The starting design was a 73-residue minibinder that lay against an autophagy-related protein from Petrosaviidae, using its second and third helices and the acidic loop between them. Every structure and every verdict on binding here came from computation, not measurement.

Target sequence: MAKSSFKLEHPLERRQAEAARIREKYPDRIPVIVEKAERSDIPDIDKKKYLVPADLTVGQFVYVVRKRIKLSAEKAIFIFVKNSLPPTAAMMSAIYEENKDEDGFLYMTYSGENTFGSV

Starting binder sequence: SEEEKAELRRKIQEMKEAAARGDEEALEAAFEEQLQKMDPPDEEDDDDELAYLQYLLYKVHFALLDYLRALNQ

In silico complex, binder last:
């Protein structure tokens, strides 16, 4: 079973259809699913789905996530793609092309710790 | 939805005005306020104008921030 609650709540064919529709209708935007890593003391995110400009950098998207979860400035946040930290200067379009899921969404996980999956 | 679009237009204008007076703090505050209220596009994202305004919020914010920071160099 996938660890993603979004994948557990939505059948693959629905996810595929939605991502394909988004990419076809909005080719300059990236569909992203953002979820909290387990066992992190970081606040939960109330919305998982984001549609962001393709030329946004990873660092700019991290800023967006920080603000959405209302994380105080002194607290660290790490955003992972496939258990690795992507370069902050990379464009979201590049991350998407290299890491998109079979359903067409880009999955990212955030944590307050730099040790994804160390449970 | 018409209320969301009106608020987005208002916030984008507010951000432009803050940047015009060199007020980075006001720019960030306006962006953050709107971001907190904004719901990402969902299965019913056939409102092209709403989707465009949300896209524009991101683009304008980071473009204006880059502009203000370039002025300090």
């Amino acid at each position: 079973m996938a660890k993603s609650s979004f994948k557990l709540e939505h059948p693959l064919e629905r996810r595929q259809a939605e991502a394909a529709r988004i990419r076809e209708k909005y080719p300059d935007r990236i569909p992203v699913i953002v979820e909290k890593a387990e066992r992190s003391d970081i606040p939960d995110i109330d919305k998982k789905k984001y549609l962001v400009p393709a030329d946004l950098t990873v660092g700019q998207f991290v800023y967006v996530v920080r603000k959405r979860i209302k994380l105080s400035a002194e607290k660290a946040i790490f955003i992972f793609v496939k258990n690795s930290l992507p370069p902050t200067a990379a464009m979201m379009s590049a991350i998407y092309e290299e890491n998109k899921d079979e359903d067409g969404f880009l999955y990212m996980t955030y944590s307050g710790e730099n040790t994804f999956g160390s449970v | 939805s018409e209320e969301e679009k009106a608020e987005l237009r208002r916030k984008i204008q507010e951000m432009k005005e803050a940047a015009a007076r060199g007020d980075e703090e006001a720019l960030e505050a306006a962006f953050e306020e709107q971001l907190q209220k904004m719901d990402p596009p969902d299965e019913e994202d056939d409102d092209d104008e709403l989707a465009y305004l949300q896209y524009l919020l991101y683009k304008v914010h980071f473009a204006l921030l880059d502009y203000l920071r370039a002025l300090n160099q």

The binder's Phe31, Leu35, His61 and Phe62 gathered around Tyr63 and Val64 on a target helix, while its Tyr55, Tyr58 and Lys59 rested on Pro53 of a target strand. In the binder's loop, Pro40 and Pro41 ran along the target stretch from Lys47 to Leu51. Salt bridges linked acidic binder residues to the target's Arg21, Lys25, Lys67 and Arg68. Each round changed the best design so far, called the parent sequence, and was judged against it.

Round 1 made the changes E28D/F31V and was predicted to diminish binding sharply. Both residues sat on the binder's second helix, where Glu28 had hydrogen-bonded to target Tyr63 and Phe31 had leaned against it. Shorter side chains may have failed to reach that tyrosine, but the variant could not be placed reliably, so its contacts were unknown.

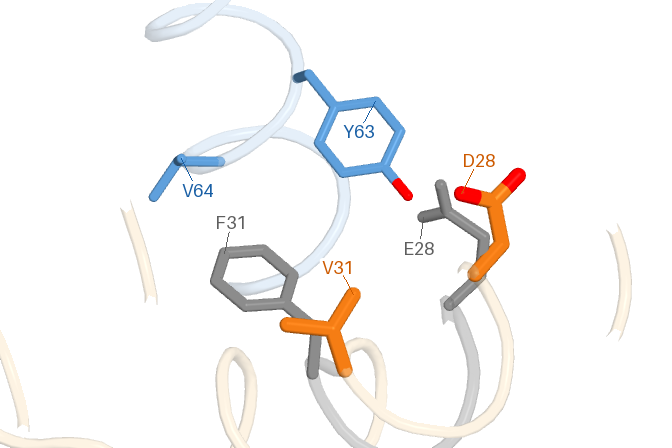
E28D/F31V beside target Tyr63 and Val64, with old side chains in gray, new ones in orange and target residues in blue. Throughout, dashed lines are the polar contacts of just the one model drawn; only those that persist from model to model count as bonds in the text.

In round 2, D39N/L57F was predicted to boost binding. In the binder's loop, Asp39 had formed a salt bridge with target Arg68, whereas neutral Asn39 lay against target Lys47. Position 57, on the third helix, had no lasting contact in either form. Elsewhere, binder Glu28 gained a salt bridge to target Lys67, and binder Phe31 reached target Val64. The second helix may have settled better, though neither change could be credited alone. This variant became the parent sequence.

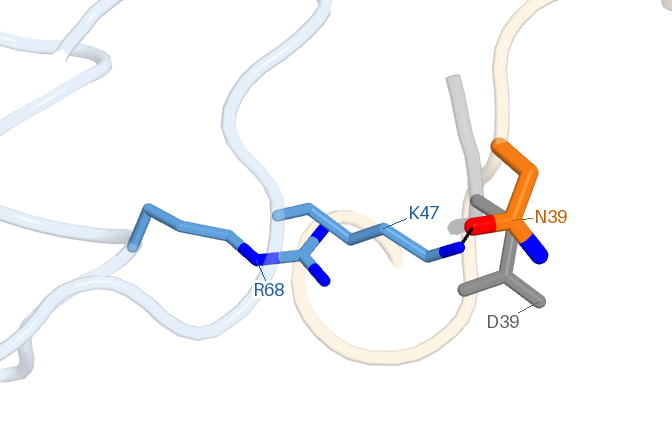
D39N with the target's Lys47 and Arg68.

Round 3 tried E43D/H61F, which left predicted binding about the same. The loop's Asp43 added a salt bridge to target Arg21 but, like Glu43, stayed near the negative charge of target Glu18. On the third helix, Phe61 still touched target Tyr63 but lacked the histidine's hydrogen bond to it. Gains and losses may have cancelled, and neither change was kept.

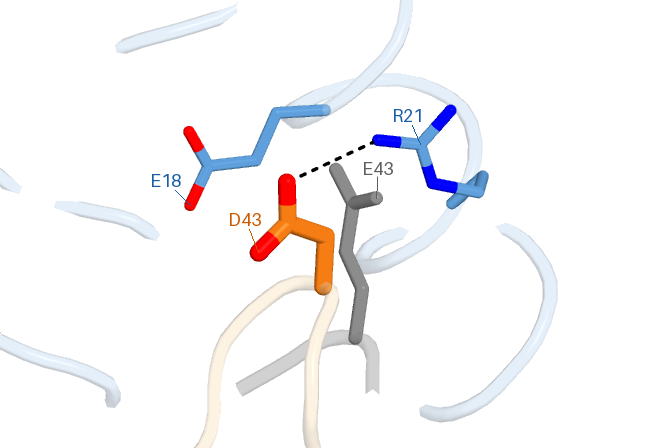
E43D near target Glu18 and Arg21.

With P40W/H61F in round 4, predicted binding was essentially unchanged. Binder Pro40 had touched only target Lys49. Trp40 hydrogen-bonded to target Glu18 and spread into a largely nonpolar pocket that included the target's Ile22, Pro31, Leu51 and Phe105. As in round 3, however, the hydrogen bond from position 61 and the salt bridge from binder Glu28 disappeared, perhaps offsetting the extra burial. The parent sequence stayed.

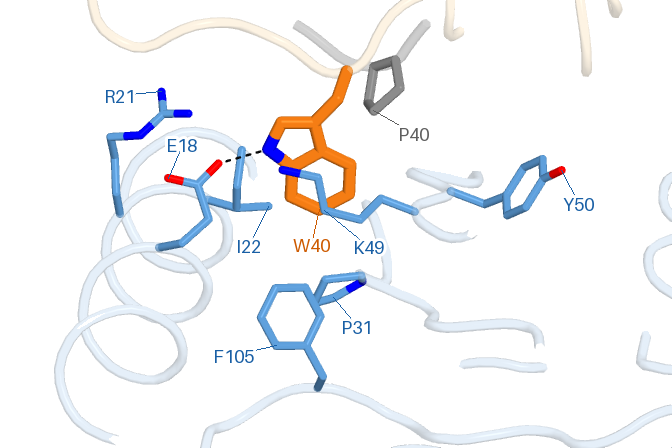
P40W among target Glu18, Ile22, Pro31, Lys49 and Phe105.

Round 5 introduced E24I/D48M, a pair predicted to boost binding. At the start of the binder's third helix, Met48 packed against target Lys25, where Asp48 had made a salt bridge. Nearby, binder Asp46 gained a salt bridge to target Arg21, a hydrogen bond to target Tyr26 and packing against Lys25. Lysine's long carbon chain suits a nonpolar neighbour, so methionine and aspartate may have complemented each other. Position 24, on the second helix, never held onto the target, though an indirect contribution was possible. Both changes were carried forward.

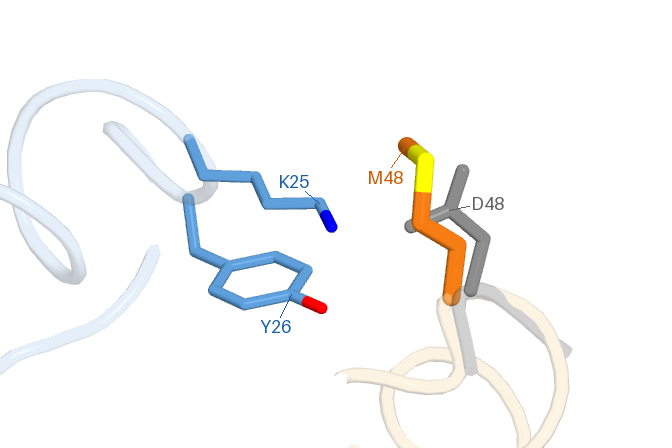
D48M alongside the target's Lys25 and Tyr26.

P41Y/Y55V, in round 6, was predicted to diminish binding. The loop's Pro41 had only grazed the target, while Tyr41 entered the pocket at target Ile22 and Phe105 and hydrogen-bonded to target Glu18. On the third helix, though, Val55 scarcely reached the target's Arg29 and Pro53, which Tyr55 had covered. Losing that ring, or the proline's stiffness, may have outweighed filling the pocket. The pair was dropped.

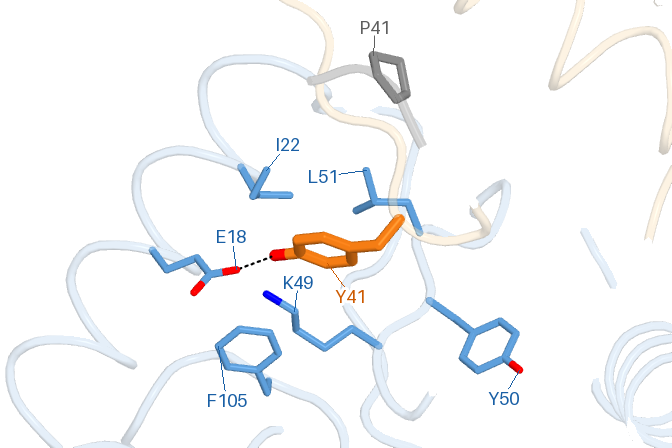
P41Y with target Glu18, Ile22, Leu51 and Phe105, the old binder overlaid on the new pose.

Round 7 paired Q36K/D46W, and predicted binding fell steeply. At the end of the second helix, Gln36 had hydrogen-bonded to the backbone of target Lys67. Lys36 lost that bond and put a positive charge beside target Lys70. In the loop, Trp46 lay against the target's Arg21, Ile22 and Tyr26 but gave up the aspartate's salt bridges to Arg21 and Lys25. Both changes plausibly worsened the match to a basic surface, and neither was retained.

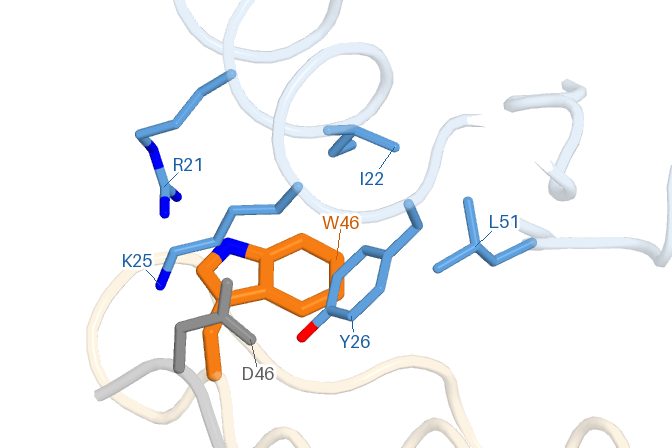
D46W amid target Arg21, Ile22, Lys25 and Tyr26.

In round 8, A51W/K59H was expected to diminish binding greatly. On the third helix, Trp51 kept the alanine's contacts with target Tyr26 and Arg29 and added others, including packing on target Leu51. His59 made a hydrogen bond to target Asp55 in place of the lysine's salt bridge. The lost charge pair, or the strain of housing a bulky ring, may have cost more than the new contacts returned. The parent sequence stood.

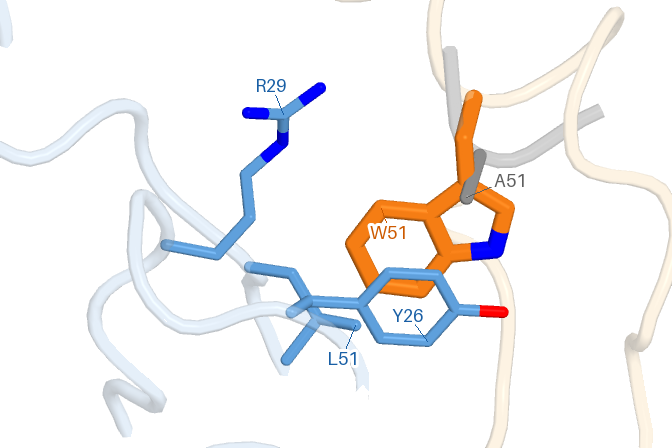
A51W next to the target's Tyr26, Arg29 and Leu51.

Round 9 brought Q36E/D47I and a large drop in predicted binding. Binder Glu36 formed a salt bridge with target Lys70, and the loop's Ile47 settled on target Tyr26, which Asp47 had only brushed. Yet the hydrogen bond to the backbone of target Lys67 vanished, as did the salt bridge between binder Asp46 and target Arg21. Glutamine can donate a hydrogen bond and charged glutamate cannot, which may have been part of the problem. The variant was set aside.

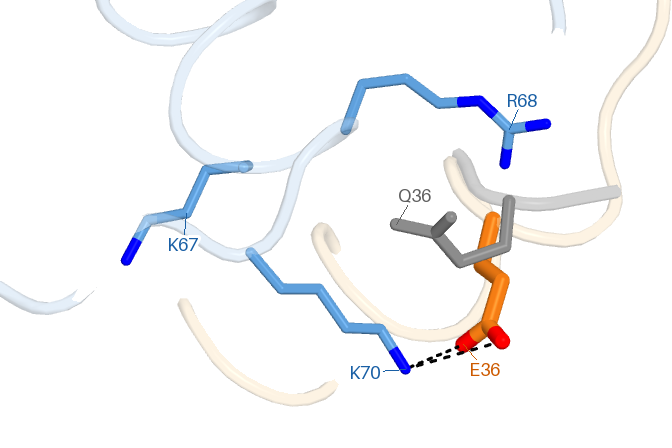
Q36E with target Lys67, Arg68 and Lys70.

For round 10, the changes were M38Y/L71K, and they were predicted to boost binding. The loop's Met38 had offered only a backbone hydrogen bond to target Arg68. Tyr38 kept it, packed against target Tyr50 and hydrogen-bonded to the backbone of target Leu51. A ring with a polar tip seemed well suited to this strand. Position 71, on the third helix, made no consistent contact before or after, so the tyrosine was the likelier contributor, although it was not tested alone. Both joined the parent sequence.

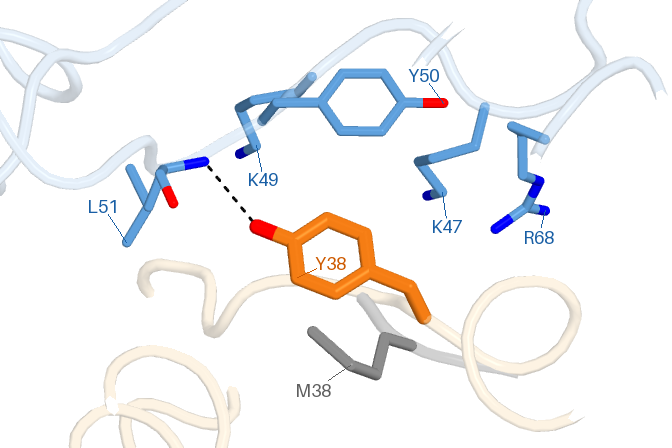
M38Y beside target Tyr50, Leu51 and Arg68.

Round 11 tested K37E/Y38E, which was predicted to diminish binding markedly. Position 37, closing the second helix, only skimmed target Arg68 with either charge. Binder Glu38 made a backbone hydrogen bond to target Lys47 but lost the tyrosine's contacts with the target's Tyr50, Leu51 and Arg68. That fitted the idea that the ring helped anchor the loop. Neither change was kept.

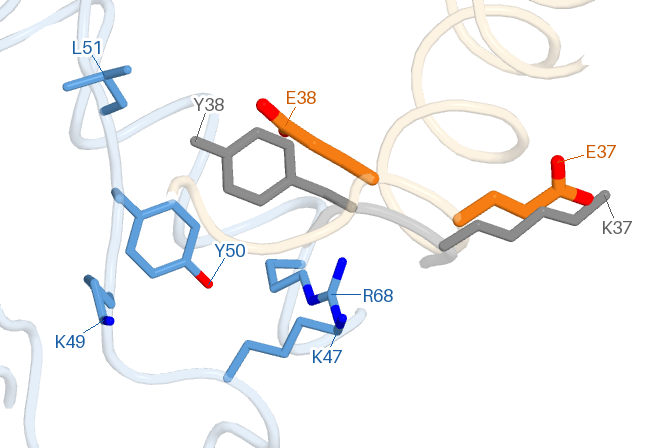
K37E/Y38E with the target's Lys47, Tyr50, Leu51 and Arg68.

Q36N/P41L followed in round 12, with much weaker predicted binding. The shorter Asn36 no longer bonded to the backbone of target Lys67. Binder Pro41 had by now rested on target Tyr26 and Leu51, with a backbone hydrogen bond to target Arg21, whereas Leu41 made only glancing contacts. The binder's Tyr38, Asn39 and Pro40 also lost interactions, suggesting that the loop had shifted. The parent sequence was retained.

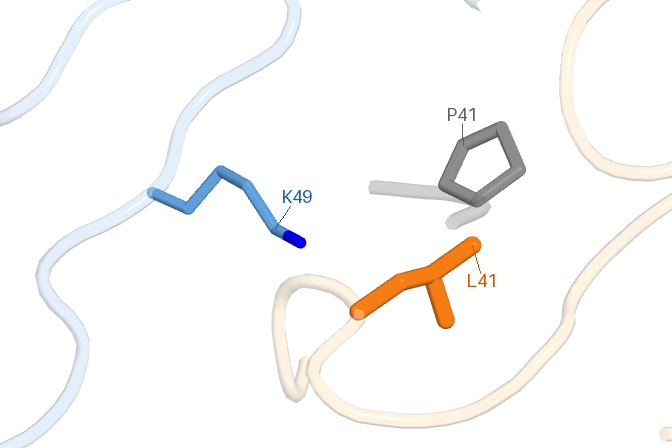
P41L near target Lys49, with the old binder superimposed on the new pose.

In round 13, Y55W/H61W was predicted to diminish binding severely. On the third helix, Tyr55 had covered target Arg29 and Pro53, and His61 had both touched and hydrogen-bonded to target Tyr63. No trustworthy arrangement emerged for the variant, which was discarded. One or both tryptophans may have been too large for sites that suited smaller rings.

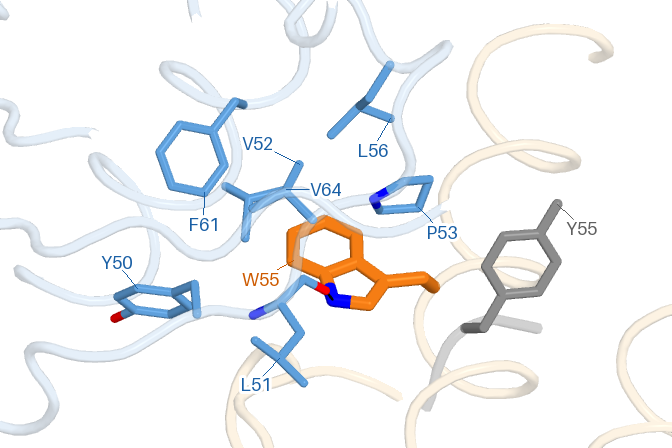
Y55W with target Tyr50, Leu51, Pro53 and Val64.

Round 14 combined F31A/K59E, and predicted binding dropped a long way. Binder Phe31 had packed against target Tyr63 and Val64, while binder Lys59 had paired with target Asp55. The new complex was too uncertain to read, but alanine removed the ring and glutamate would have faced a like charge. Either could have hurt, in line with rounds 1 and 8. The pair went no further.

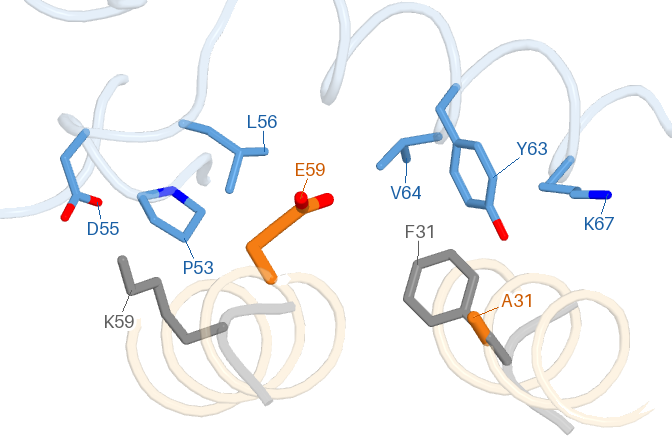
F31A/K59E laid onto the earlier design's pose, with target Pro53, Asp55, Tyr63 and Val64.

The changes in round 15, P40Y/P41W, were predicted to diminish binding strongly. Binder Tyr40 touched target Tyr50 instead of Lys49 and Leu51. Binder Trp41 filled the pocket at target Ile22, Pro31 and Phe105 but left behind the proline's partners, Arg21 and Tyr26. Binder Tyr38 also came off target Tyr50. Removing both prolines may have disrupted the loop's shape, and the parent sequence remained in place.

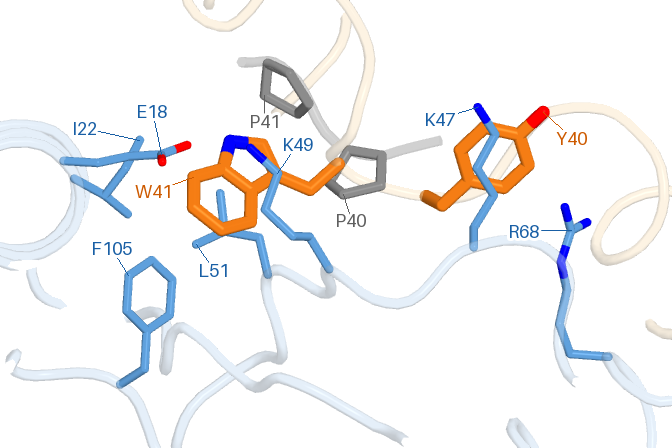
P40Y/P41W with target Ile22, Lys49, Leu51 and Phe105, the old binder laid over the new pose.

Round 16 made L35Q/F62V, with a large predicted loss of binding. On the second helix, Leu35 had nestled against the target's Val64, Lys67 and Arg68. On the third, Phe62 had contacted the target's Leu56, Gln60, Tyr63 and Val64. A polar residue and a smaller one probably weakened this nonpolar cluster, though the variant had no dependable placement to confirm it. It was not carried forward.

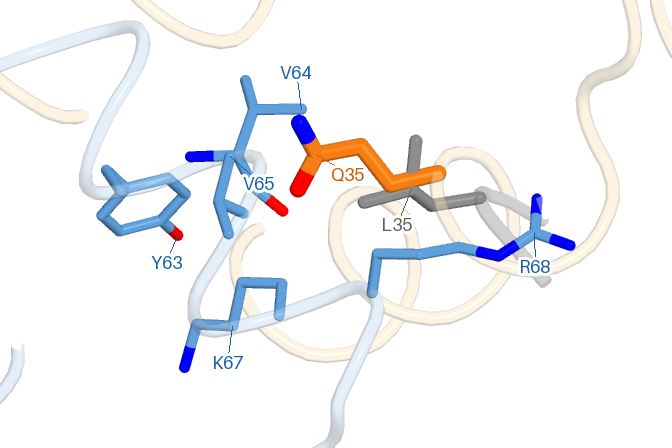
L35Q placed on the earlier design's pose, near target Val64, Lys67 and Arg68.

In round 17, Y55F/Y58H was expected to diminish binding substantially. Both binder tyrosines had rested on target Pro53, with Tyr55 also reaching target Arg29 and Tyr58 reaching target Val64. One change removed a hydroxyl, and the other supplied a smaller, more polar ring. With the variant's position unresolved, contacts could not show which mattered. The parent sequence kept both tyrosines.

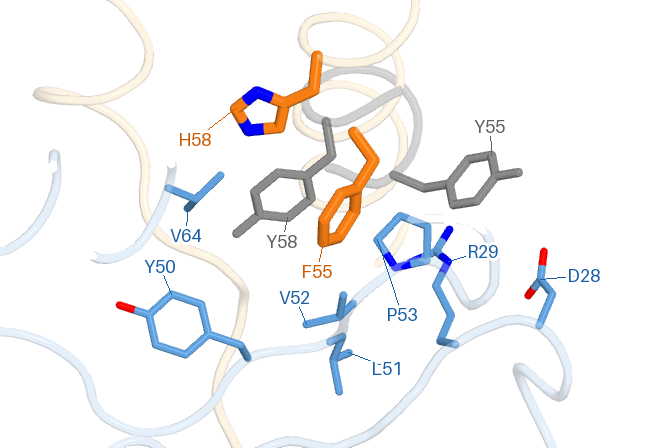
Y55F/Y58H around the target's Arg29, Pro53 and Val64.

Round 18 tried Q34M/P41I, and predicted binding was far weaker. Position 34, on the second helix, had no persistent contact either way. Binder Ile41 lay on target Tyr50 and Leu51 but lost the proline's links to target Arg21 and Tyr26, while binder Tyr38 lost its grip on the strand. As in rounds 12 and 15, replacing Pro41 seemed to unsettle its neighbours. The changes were dropped.

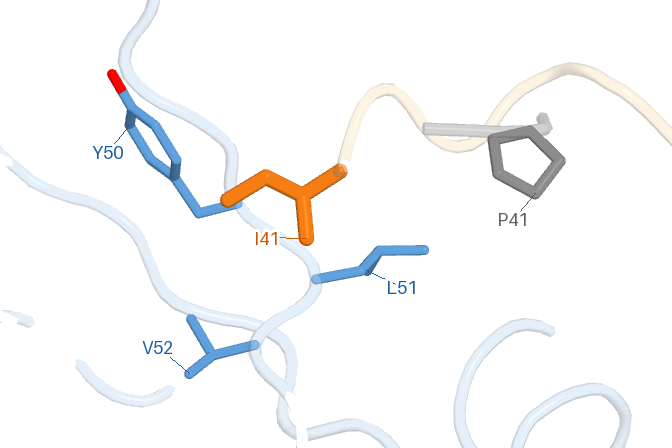
P41I with target Tyr50, Leu51 and Val52, the old binder overlaid on the new pose.

L35D/D46S, in round 19, was predicted to diminish binding heavily. Aspartate put a charge where binder Leu35 had packed against target Val64, and serine removed the charge with which binder Asp46 had engaged target Arg21 and Lys25. Either was a plausible cause, but the complex could not be modelled with confidence. The parent sequence was unchanged.

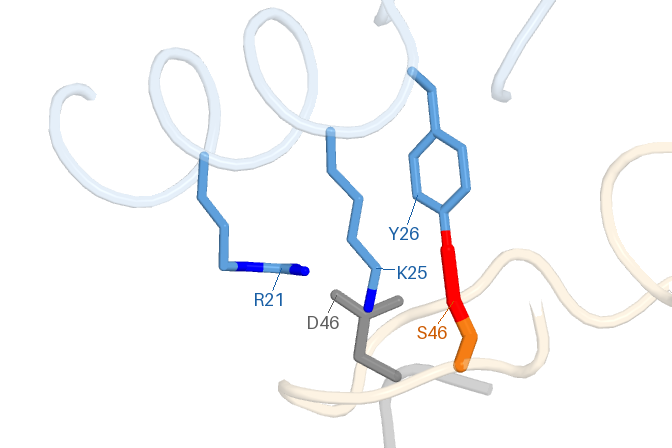
D46S beside target Arg21, Lys25 and Tyr26.

The best design overall was the one from round 10, carrying E24I/M38Y/D39N/D48M/L57F/L71K. It was predicted to bind far better than the starting design, and its interface was modelled with confidence.

Final binder sequence: SEEEKAELRRKIQEMKEAAARGDIEALEAAFEEQLQKYNPPDEEDDDMELAYLQYLFYKVHFALLDYLRAKNQ

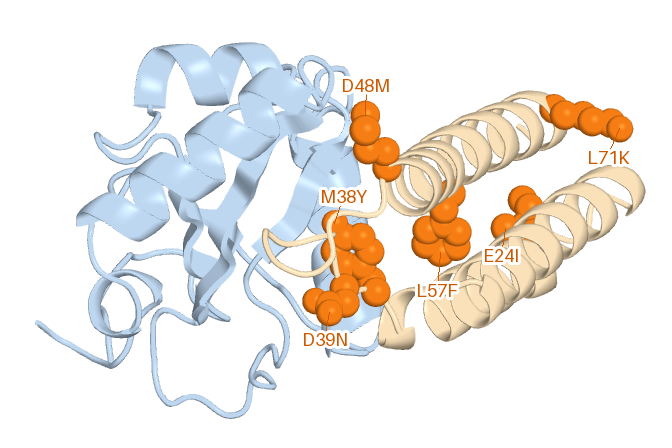
The whole final complex, with the target in pale blue, the binder in pale orange and side chains that differ from the start as orange spheres.

Taken together, the predictions favored a binder that covered the target's Pro53, Tyr63 and Val64 with closely fitting nonpolar and aromatic side chains: Phe31, Leu35, Tyr55, Tyr58 and Phe62. Around these, they favored specific polar partners, namely a glutamine at binder position 36 for the backbone of target Lys67, an aspartate at 46 for target Arg21 and Lys25, and a lysine at 59 for target Asp55. Along the binder's loop and just beyond it, the preferred set was a tyrosine at 38 against the target strand, a neutral asparagine at 39, a proline at 41 and a methionine at 48 against target Lys25 and Tyr26.

Because changes came in pairs, each of these preferences remained an inference. The predictions argued against shrinking, enlarging or adding polarity to the central side chains, against placing like charges together, and against trading the salt bridges at binder positions 46 and 59 for rings. Putting a large ring into the target's Ile22 and Phe105 pocket never boosted predicted binding in the pairs tried. The favored designs added contacts at the edges while keeping the helical core and the loop's prolines intact.